User: The target is a DUF86 domain-containing protein.

Target sequence: MSPALGEEKLIDALIALHEAYLRCEQATEMTTLERLQVEPFSQLAISKGVEQVGEMSHRVLRKFPSFAAQYSTIPLRESFQLRNRISHGYETLDWNVIWRVATRSVPEFRRQLEPILREAGEDVP

Starting nanobody, numbered sequentially along the chain: EVQLVESGGGLVQAGESLRLSCAASGSISIENRAGWYRQPPGKQREGVAAIILPRLIDYAESVKGRFAISKANAKNTVYLQMNSLRPEDTAVYYCKVRFRGVEYWGQGTQVTVSS

Predicted structure:
């Protein structure tokens, strides 16, 4: 591939973010809120899913600030801040909050991102 | 069935302008990501200008301020306006469109800029 224009790397980063959304949602399909309260494998899967969403969101914010400013309907900053709150507050954070993020917020974030990926010529649902 | 056809290349003197056109077949839409790439003699193909998203246009540093990419959705056509041409802009120019996850490339049009 010839040297890519810098903004073409943005689309790769958005695809990675989209995959993080999907993996997080898939993890929620494999467990329940009740299991998440007590089951270490569920806790690991869901927390990793949310963590990856936040990490990919931060990558887009850091590397592509012009995009983040122009397409502010994608809650990149909020996703990263939520990941940080989860990391710092495990003793006070209940799994109800994490479950709501993974099952309600993440699917909404995906719905906001998919039209943008389609406009960039990607094949997404 | 999908084709991109470039036109508008030619031989010009340094300082002159050219406008390249890339007409897409009716089975794809240029409302998605589209761009122009070039291959200078003896060098690797390089990006020139791209419309990544409707409000996100990128240019190679070497052409900023001189080249302008645009599109006419009604004509399914992408343009590259090339002003203040230099001998180092000599290359085969290709358009590329990404539509529904597939990249399409034109056959290229030669631009030669003499001193």
């Amino acid at each position: 591939m010839s040297p890519a224009l810098g903004e073409e790397k943005l689309i790769d980063a958005l695809i990675a973010l989209h995959e993080a959304y999907l993996r997080c949602e898939q993890a929620t399909e494999m467990t329940t809120l009740e299991r998440l309260q007590v089951e270490p494998f569920s806790q690991l899967a869901i927390s990793k899913g949310v963590e990856q969403v936040g990490e990919m969101s931060h990558r887009v914010l850091r590397k592509f600030p012009s995009f983040a400013a122009q397409y502010s309907t994608i809650p990149l900053r909020e996703s990263f801040q939520l990941r940080n709150r989860i990391s710092h507050g495990y003793e006070t954070l209940d799994w109800n909050v994490i479950w709501r993020v993974a099952t309600r917020s993440v699917p909404e974030f995906r719905r906001q991102l998919e039209p943008i990926l389609r406009e960039a010529g990607e094949d997404v649902p | 069935e999908v084709q991109l056809v470039e036109s508008g290349g030619g031989l010009v003197q340094a300082g002159e302008s050219l406008r390249l056109s890339c007409a897409a077949s009716g089975s794809i839409s240029i409302e998605n990501r589209a761009g122009w790439y070039r291959q200078p003699p003896g060098k690797q193909r390089e990006g020139v200008a791209a419309i990544i998203l409707p409000r996100l246009i990128d240019y190679a540093e070497s052409v900023k301020g001189r080249f302008a990419i645009s599109k006419a959705n009604a004509k399914n056509t992408v343009y590259l306006q090339m002003n203040s041409l230099r001998p180092e802009d000599t290359a085969v120019y290709y358009c590329k469109v990404r539509f529904r996850g597939v990249e399409y490339w034109g056959q290229g049009t030669q631009v030669t800029v003499s001193s």

Advisor: Every structure and outcome here reflects a prediction model's view of the interface, not a measurement.

User: How does the binder mutant with Leu56→Ile and Asp58→Ser compare with the starting design in affinity?

Advisor: It is predicted to outperform it, and becomes the parent, the best design so far. In CDR2, Ile56 keeps leucine's contact with target Glu7 and also reaches Phe67. Ser58 still rests against target Leu5 and Glu7, but hydrogen-bonds to Glu7 where aspartate bonded to the backbone of Gly6 and Glu7. Extra hydrophobic contact and less negative charge beside a glutamate could both help.

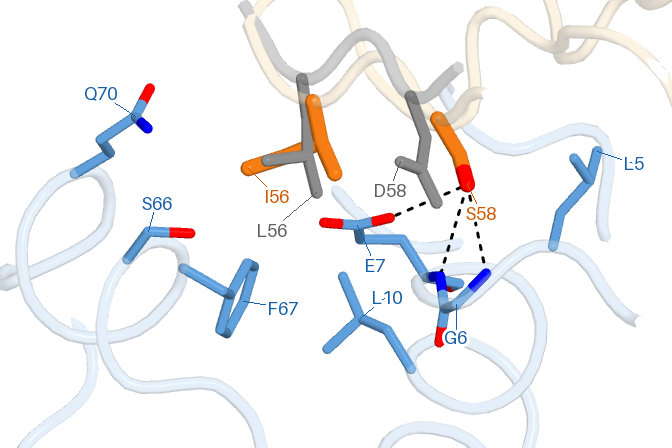
Asp58→Ser and Leu56→Ile, with old side chains gray, new ones orange, and target residues including Leu5, Glu7 and Phe67 blue. Here and below, any dashes link polar atoms that lie close in one sampled model; a bond that most other predictions lack is treated as absent in the text.

User: Is Asn32→Gly tolerated without loss of affinity?

Advisor: Yes, and predicted affinity even improves, so this is the new parent. Asn32 in CDR1 lies against target Gly121, whereas glycine only grazes Glu119 through Gly121. The neighbouring binder Arg33 gains a backbone-to-backbone hydrogen bond with target Ala120, suggesting that glycine lets the loop settle into a better position.

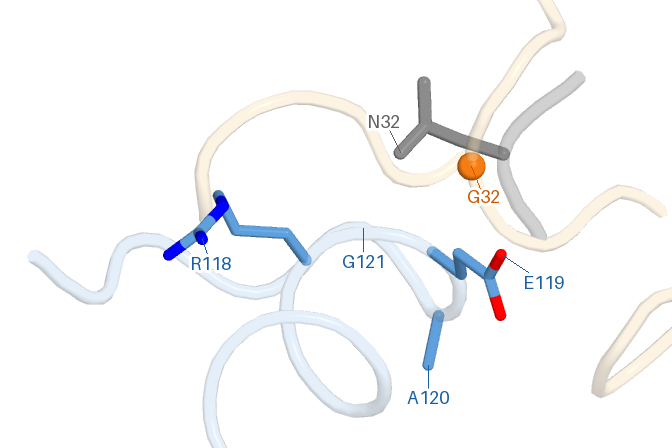
Asn32→Gly beside target Glu119, Ala120 and Gly121.

User: True or false: Glu31→Arg with Ile52→Lys would cost some binding.

Advisor: True, the predicted loss is large, and the parent stays. Glu31 in CDR1 hardly meets target Glu119, while Ile52 in CDR2 sits against target Glu7, Glu8 and Ile11. The mutant cannot be placed reliably, so there are no new contacts to explain the result. Burying a charge near Ile11 is one possible cause.

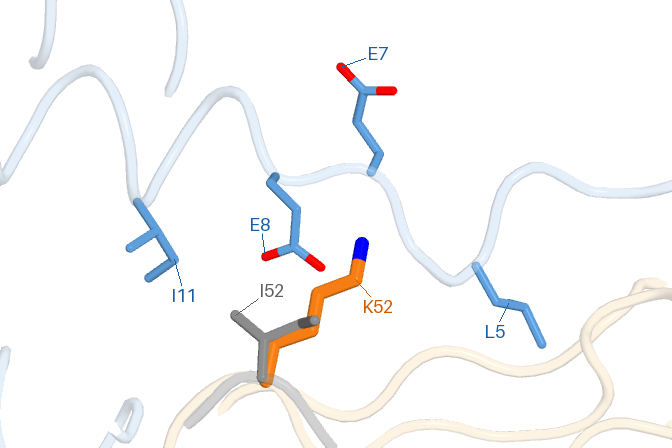
Ile52→Lys with target Glu7, Glu8 and Ile11.

User: Would Ile30→Ser, Glu31→Ile, Arg55→Gly and Gly101→Ser together mature affinity?

Advisor: Yes, computed affinity rises, and all four swaps enter the parent. In CDR1, position 30 still has no lasting contact, and position 31 still only brushes target Glu119. In CDR2, Gly55 replaces arginine's glancing contacts with a backbone hydrogen bond to target Gln70. Binder Pro54 and Ile56 both gain contact with target Tyr71, though Ile56 and Ser58 leave target Glu7.

In CDR3, Ser101 keeps the backbone bond to target Gly121 and adds hydrogen bonds to Glu122 and the Asp123 backbone. No single swap can take the credit.

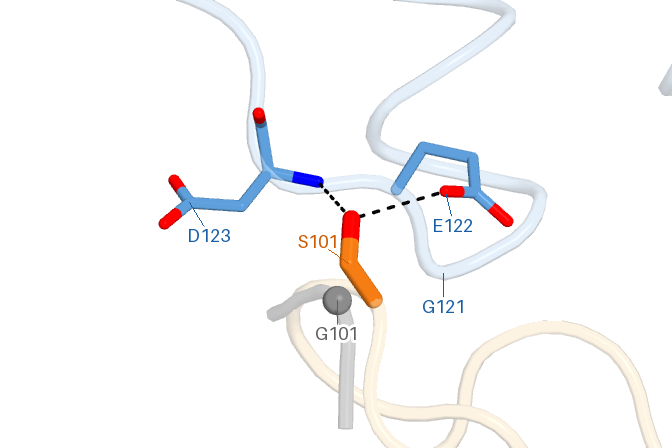
Gly101→Ser beside target Gly121, Glu122 and Asp123.

User: Does binding get worse or better with Pro54→Val?

Advisor: Far worse, by prediction. Proline rests on target Glu119 and bonds through its backbone to Tyr71. Valine's backbone bonds to Gln70 and Glu119 instead, while binder Gly55 loses target Gln70 and binder Ile56 loses target Tyr71. Proline's rigid ring probably holds this CDR2 turn in a shape that serves its neighbours too.

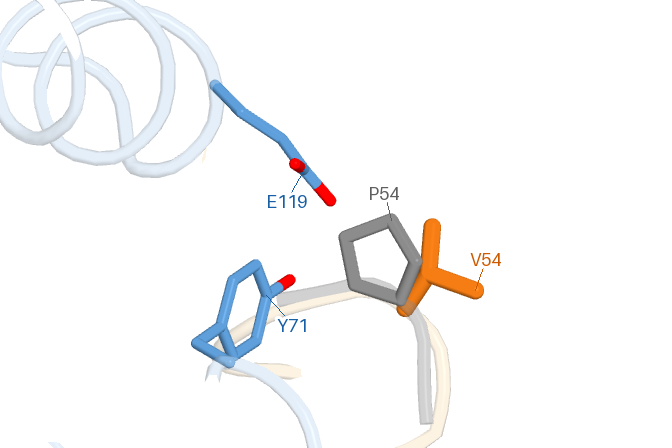
Pro54→Val with target Tyr71 and Glu119.

User: How does Ile52→Asp compare with the parent?

Advisor: Its predicted affinity falls short. Isoleucine touches target Glu7 and Ile11, but aspartate keeps only Ile11. Binder Lys96 also loses its salt bridge to target Glu8, and binder Arg33 loses a hydrogen bond to target Ala120. A carboxylate seems poorly suited to a hydrophobic spot bordered by glutamates.

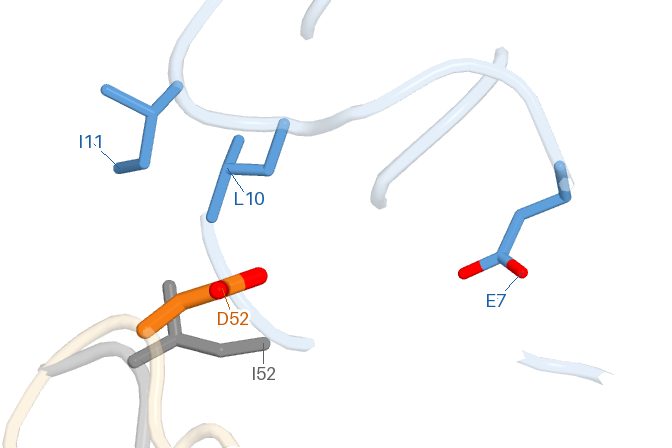
Ile52→Asp with target Glu7, Leu10 and Ile11.

User: Is Gly55→Arg with Ile56→Phe tolerated?

Advisor: No, modelled affinity drops. Phe56 extends isoleucine's contacts with target Phe67 and Tyr71 to Ser66 and Gln70. However, Arg55 gives up the backbone bond to target Gln70, and binder Pro54 loses its bond to target Tyr71. Broader contact apparently fails to make up for a disturbed turn, though either swap could be responsible.

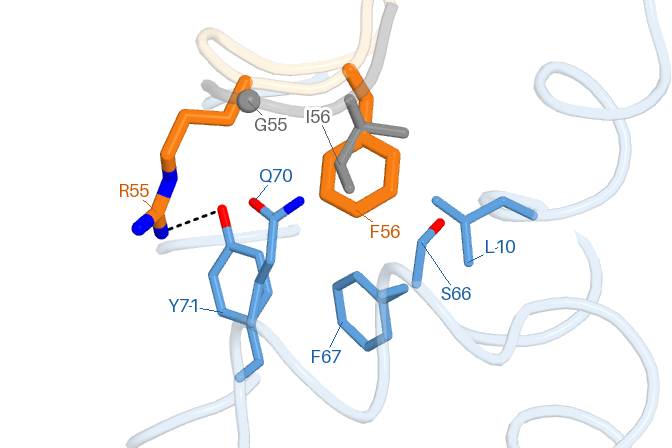
Ile56→Phe and Gly55→Arg with target Ser66, Phe67, Gln70 and Tyr71.

User: True or false: Ile52→Leu with Pro54→Lys would weaken binding.

Advisor: True, binding is predicted to weaken. Leu52 keeps target Glu7 but loses Ile11. Lys54 retains the backbone bond to target Tyr71 and trades proline's packing against Glu119 for a backbone bond, while binder Ile56 slips off Tyr71. The cost may lie in lost hydrophobic contact from either swap.

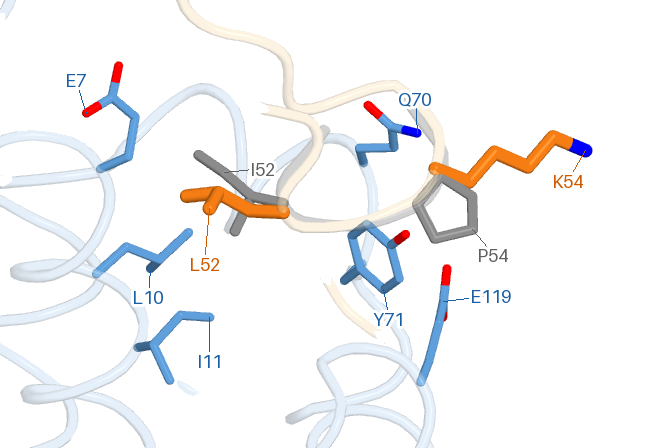
Ile52→Leu and Pro54→Lys with target Glu7, Ile11, Tyr71 and Glu119.

User: Would Arg33→Glu count as an affinity-maturing swap?

Advisor: No, it erodes predicted affinity. Arg33 in CDR1 forms salt bridges with target Glu8 and Glu122, lies against Ile11 and Ala120, and hydrogen-bonds to the Ala120 backbone. Glutamate makes only faint contact, and binder Ser101 loses its bonds to target Gly121 and Asp123. Arginine's length and positive charge appear to tie two acidic parts of the target together.

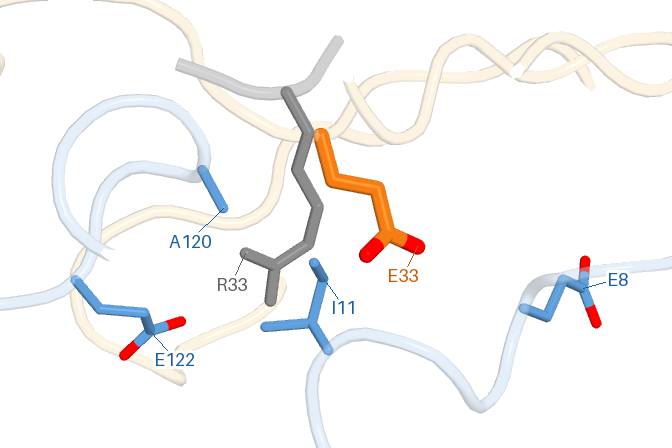
Arg33→Glu with target Glu8, Ile11, Ala120 and Glu122.

User: Is binding worse or better with Ile52→Val and Ser101→Gly?

Advisor: Most likely neither, as the prediction is about level, so the parent stays. Valine, also hydrophobic and beta-branched, preserves the contacts with target Glu7 and Ile11. Gly101 keeps the backbone bond to target Gly121 but drops those to Glu122 and Asp123. Serine's extra bonds therefore look dispensable, unless the two swaps offset each other.

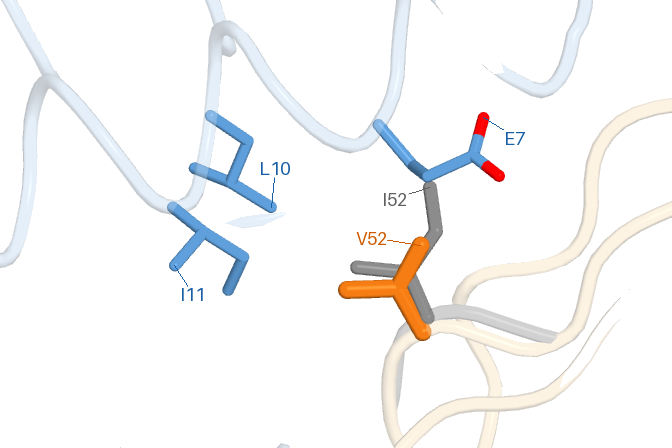
Ile52→Val with target Glu7, Leu10 and Ile11.

User: How does Gly32→Val with Arg33→Gly compare with the parent?

Advisor: It falls far short in predicted affinity. Val32 presses on target Glu119 and Ala120, which glycine only skims, but Gly33 keeps none of arginine's contacts. Binder Arg98 finds a salt bridge with target Asp12, yet it and Ser101 both let go of target Gly121. Losing arginine plausibly matters, and bulk at position 32 may add to the cost.

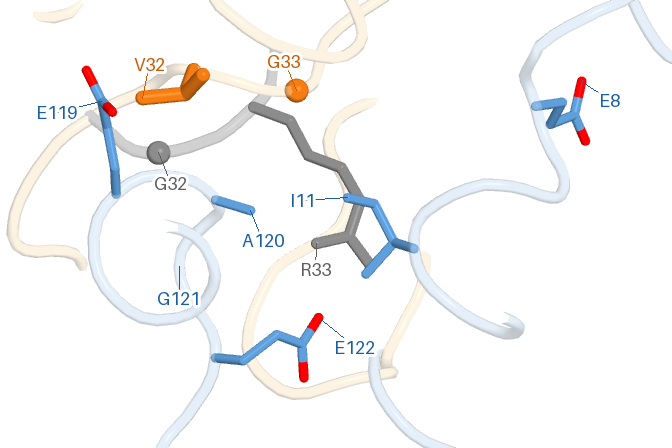
Arg33→Gly and Gly32→Val with target Glu8, Glu119, Ala120 and Glu122.

User: Is Pro54→Glu tolerated without loss of affinity?

Advisor: No, affinity is expected to fall. Glu54 keeps the backbone bond to target Tyr71 and adds others to Gln70 and Glu119, but it puts a negative charge near Glu119, where proline simply packed. Binder Gly55 also loses its bond to target Gln70. Repulsion may contribute, although the missing ring better explains why the valine and lysine mutants suffer too.

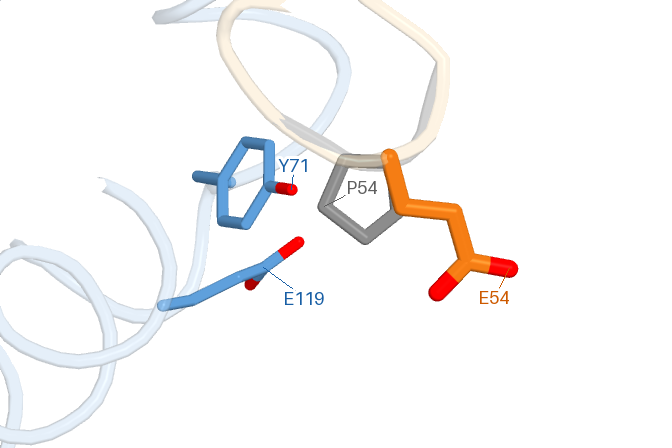
Pro54→Glu with target Tyr71 and Glu119.

User: True or false: Leu53→Tyr with Arg100→Lys would cost some binding.

Advisor: True, and the computed loss is large. Leu53 in CDR2 nestles among target Phe67, Tyr71, Ile116, Glu119 and Ala120. Tyrosine keeps only Tyr71 and Ile116, and binder Pro54 and Gly55 lose their backbone bonds. In CDR3, Lys100 still contacts target Gly121 and Asp123 but lacks arginine's salt bridge to Asp123. Tyrosine may be too bulky for the pocket, though its effect is not isolated.

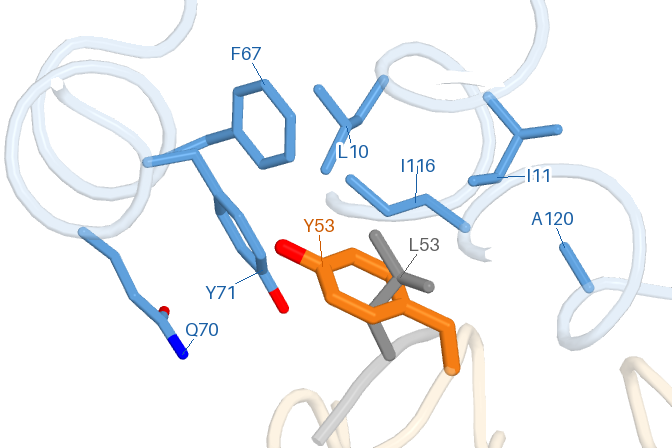
Leu53→Tyr with target Phe67, Tyr71, Ile116 and Ala120.

User: Would Ile52→Glu with Lys96→His mature affinity?

Advisor: No, it sharply erodes modelled affinity. In the parent, Ile52 meets target Glu7 and Ile11, and Lys96 in CDR3 pairs with target Glu7 and Glu8. No dependable binding arrangement emerges for the mutant, so its contacts cannot be read. Adding an acid and removing a positive charge beside two glutamates is plausibly unfavorable.

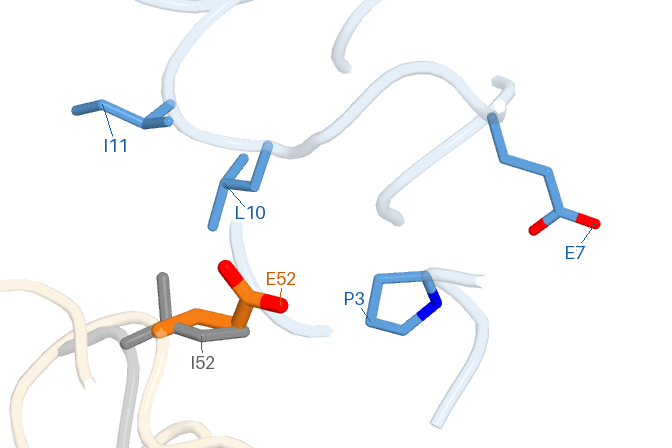
Ile52→Glu with target Pro3, Glu7, Leu10 and Ile11.

User: Does binding get worse or better with Gly32→Ile, Ile52→Leu, Ile56→Leu and Ser101→Gly?

Advisor: Much worse, according to the prediction. Ile32 leans on target Glu119, while binder Arg33 loses the backbone bond to target Ala120 that arrived with Gly32. Leu52 exchanges target Ile11 for Glu8, Leu56 leaves target Phe67 and Tyr71, and Gly101 keeps only its bond to target Gly121. The blame cannot be divided, but leucine seems a poor stand-in for isoleucine here despite their equal size.

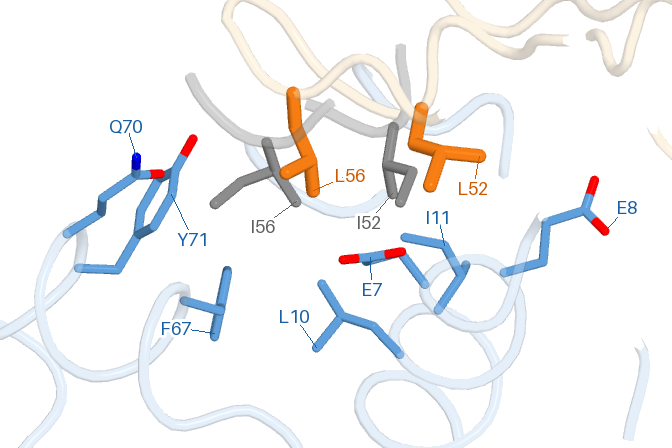
Ile52→Leu and Ile56→Leu with target Glu7, Ile11, Phe67 and Tyr71.

User: How does the mutant with Ile52→Asn, Leu53→Ile, Ile56→Val and Phe99→Ile compare with the parent?

Advisor: Its computed affinity is far lower. Asn52 bonds to the backbone of target Glu7 but loses Ile11, Ile53 loses target Glu119, and Val56 moves from target Phe67 and Tyr71 to Glu7. Position 99 in CDR3 scarcely reaches target Gly121 either way. Binder Pro54 and Gly55 lose their backbone bonds too, suggesting a poorer fit across CDR2.

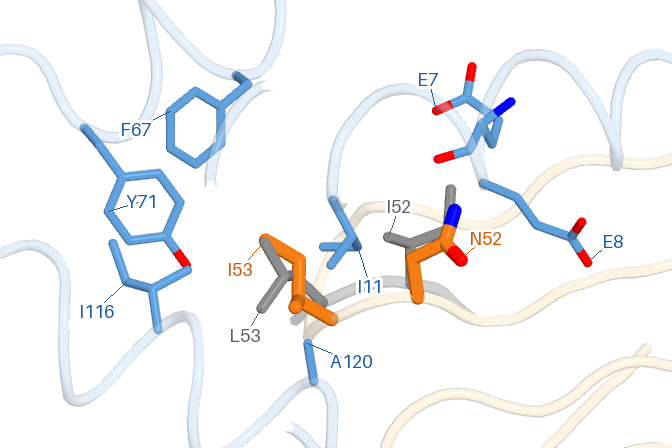
Leu53→Ile and Ile52→Asn with target Glu7, Ile11, Phe67, Tyr71 and Ile116.

User: Is Gly32→Arg with Arg33→His tolerated?

Advisor: No, predicted affinity is lost. Unlike glycine, Arg32 lies firmly along target Glu119 through Gly121 and forms a salt bridge with Glu119. His33, however, loses the bridges to target Glu8 and Glu122, and binder Ser101 loses its bonds to target Gly121 and Asp123. An arginine next door apparently cannot replace Arg33.

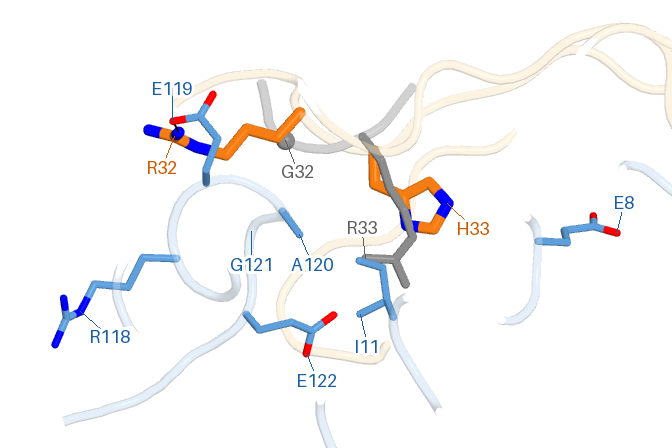
Arg33→His and Gly32→Arg with target Glu8, Glu119, Ala120 and Glu122.

User: Which design is best overall?

Advisor: The parent carrying Ile30→Ser, Glu31→Ile, Asn32→Gly, Arg55→Gly, Leu56→Ile, Asp58→Ser and Gly101→Ser. It is predicted to bind far better than the starting design, with a confidently modelled interface.

Final sequence: EVQLVESGGGLVQAGESLRLSCAASGSISSIGRAGWYRQPPGKQREGVAAIILPGIISYAESVKGRFAISKANAKNTVYLQMNSLRPEDTAVYYCKVRFRSVEYWGQGTQVTVSS

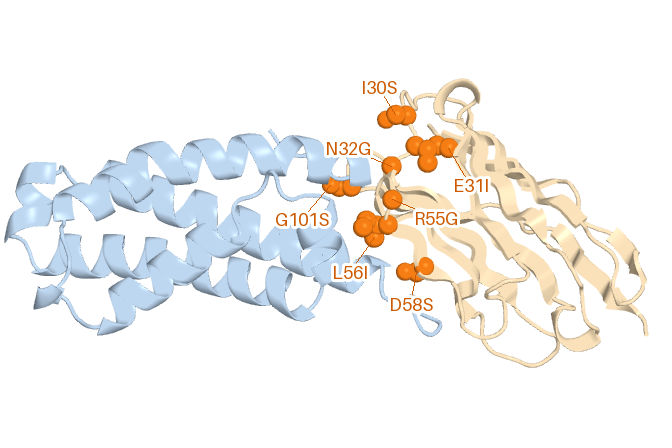
The final complex, with the target pale blue, the binder pale orange, and side chains that differ from the start as orange spheres.

User: What does this target want from a binder?

Advisor: The predictions favor a closely fitted hydrophobic CDR2 flanked by positive charges. That means isoleucine, or probably valine, at binder position 52 against target Ile11, leucine at 53 among target Phe67, Tyr71 and Ile116, and isoleucine at 56 against the two aromatic rings. Binder Pro54 and Gly55 supply backbone bonds to target Tyr71 and Gln70.

Around this core, binder Arg33 spans target Glu8 and Glu122, apparently helped by glycine at binder position 32. Binder Lys96 pairs with target Glu7 and Glu8, and binder Arg98 and Arg100 with target Glu122 and Asp123 respectively. Serine or glycine at binder position 101 provides a backbone bond to target Gly121.

The predictions argue against replacing Arg33 or Pro54, or putting a charge at 52. Less certainly, because those swaps come in combinations, they also disfavor bulk at 32 or 55 and aromatic rings at 53 or 56.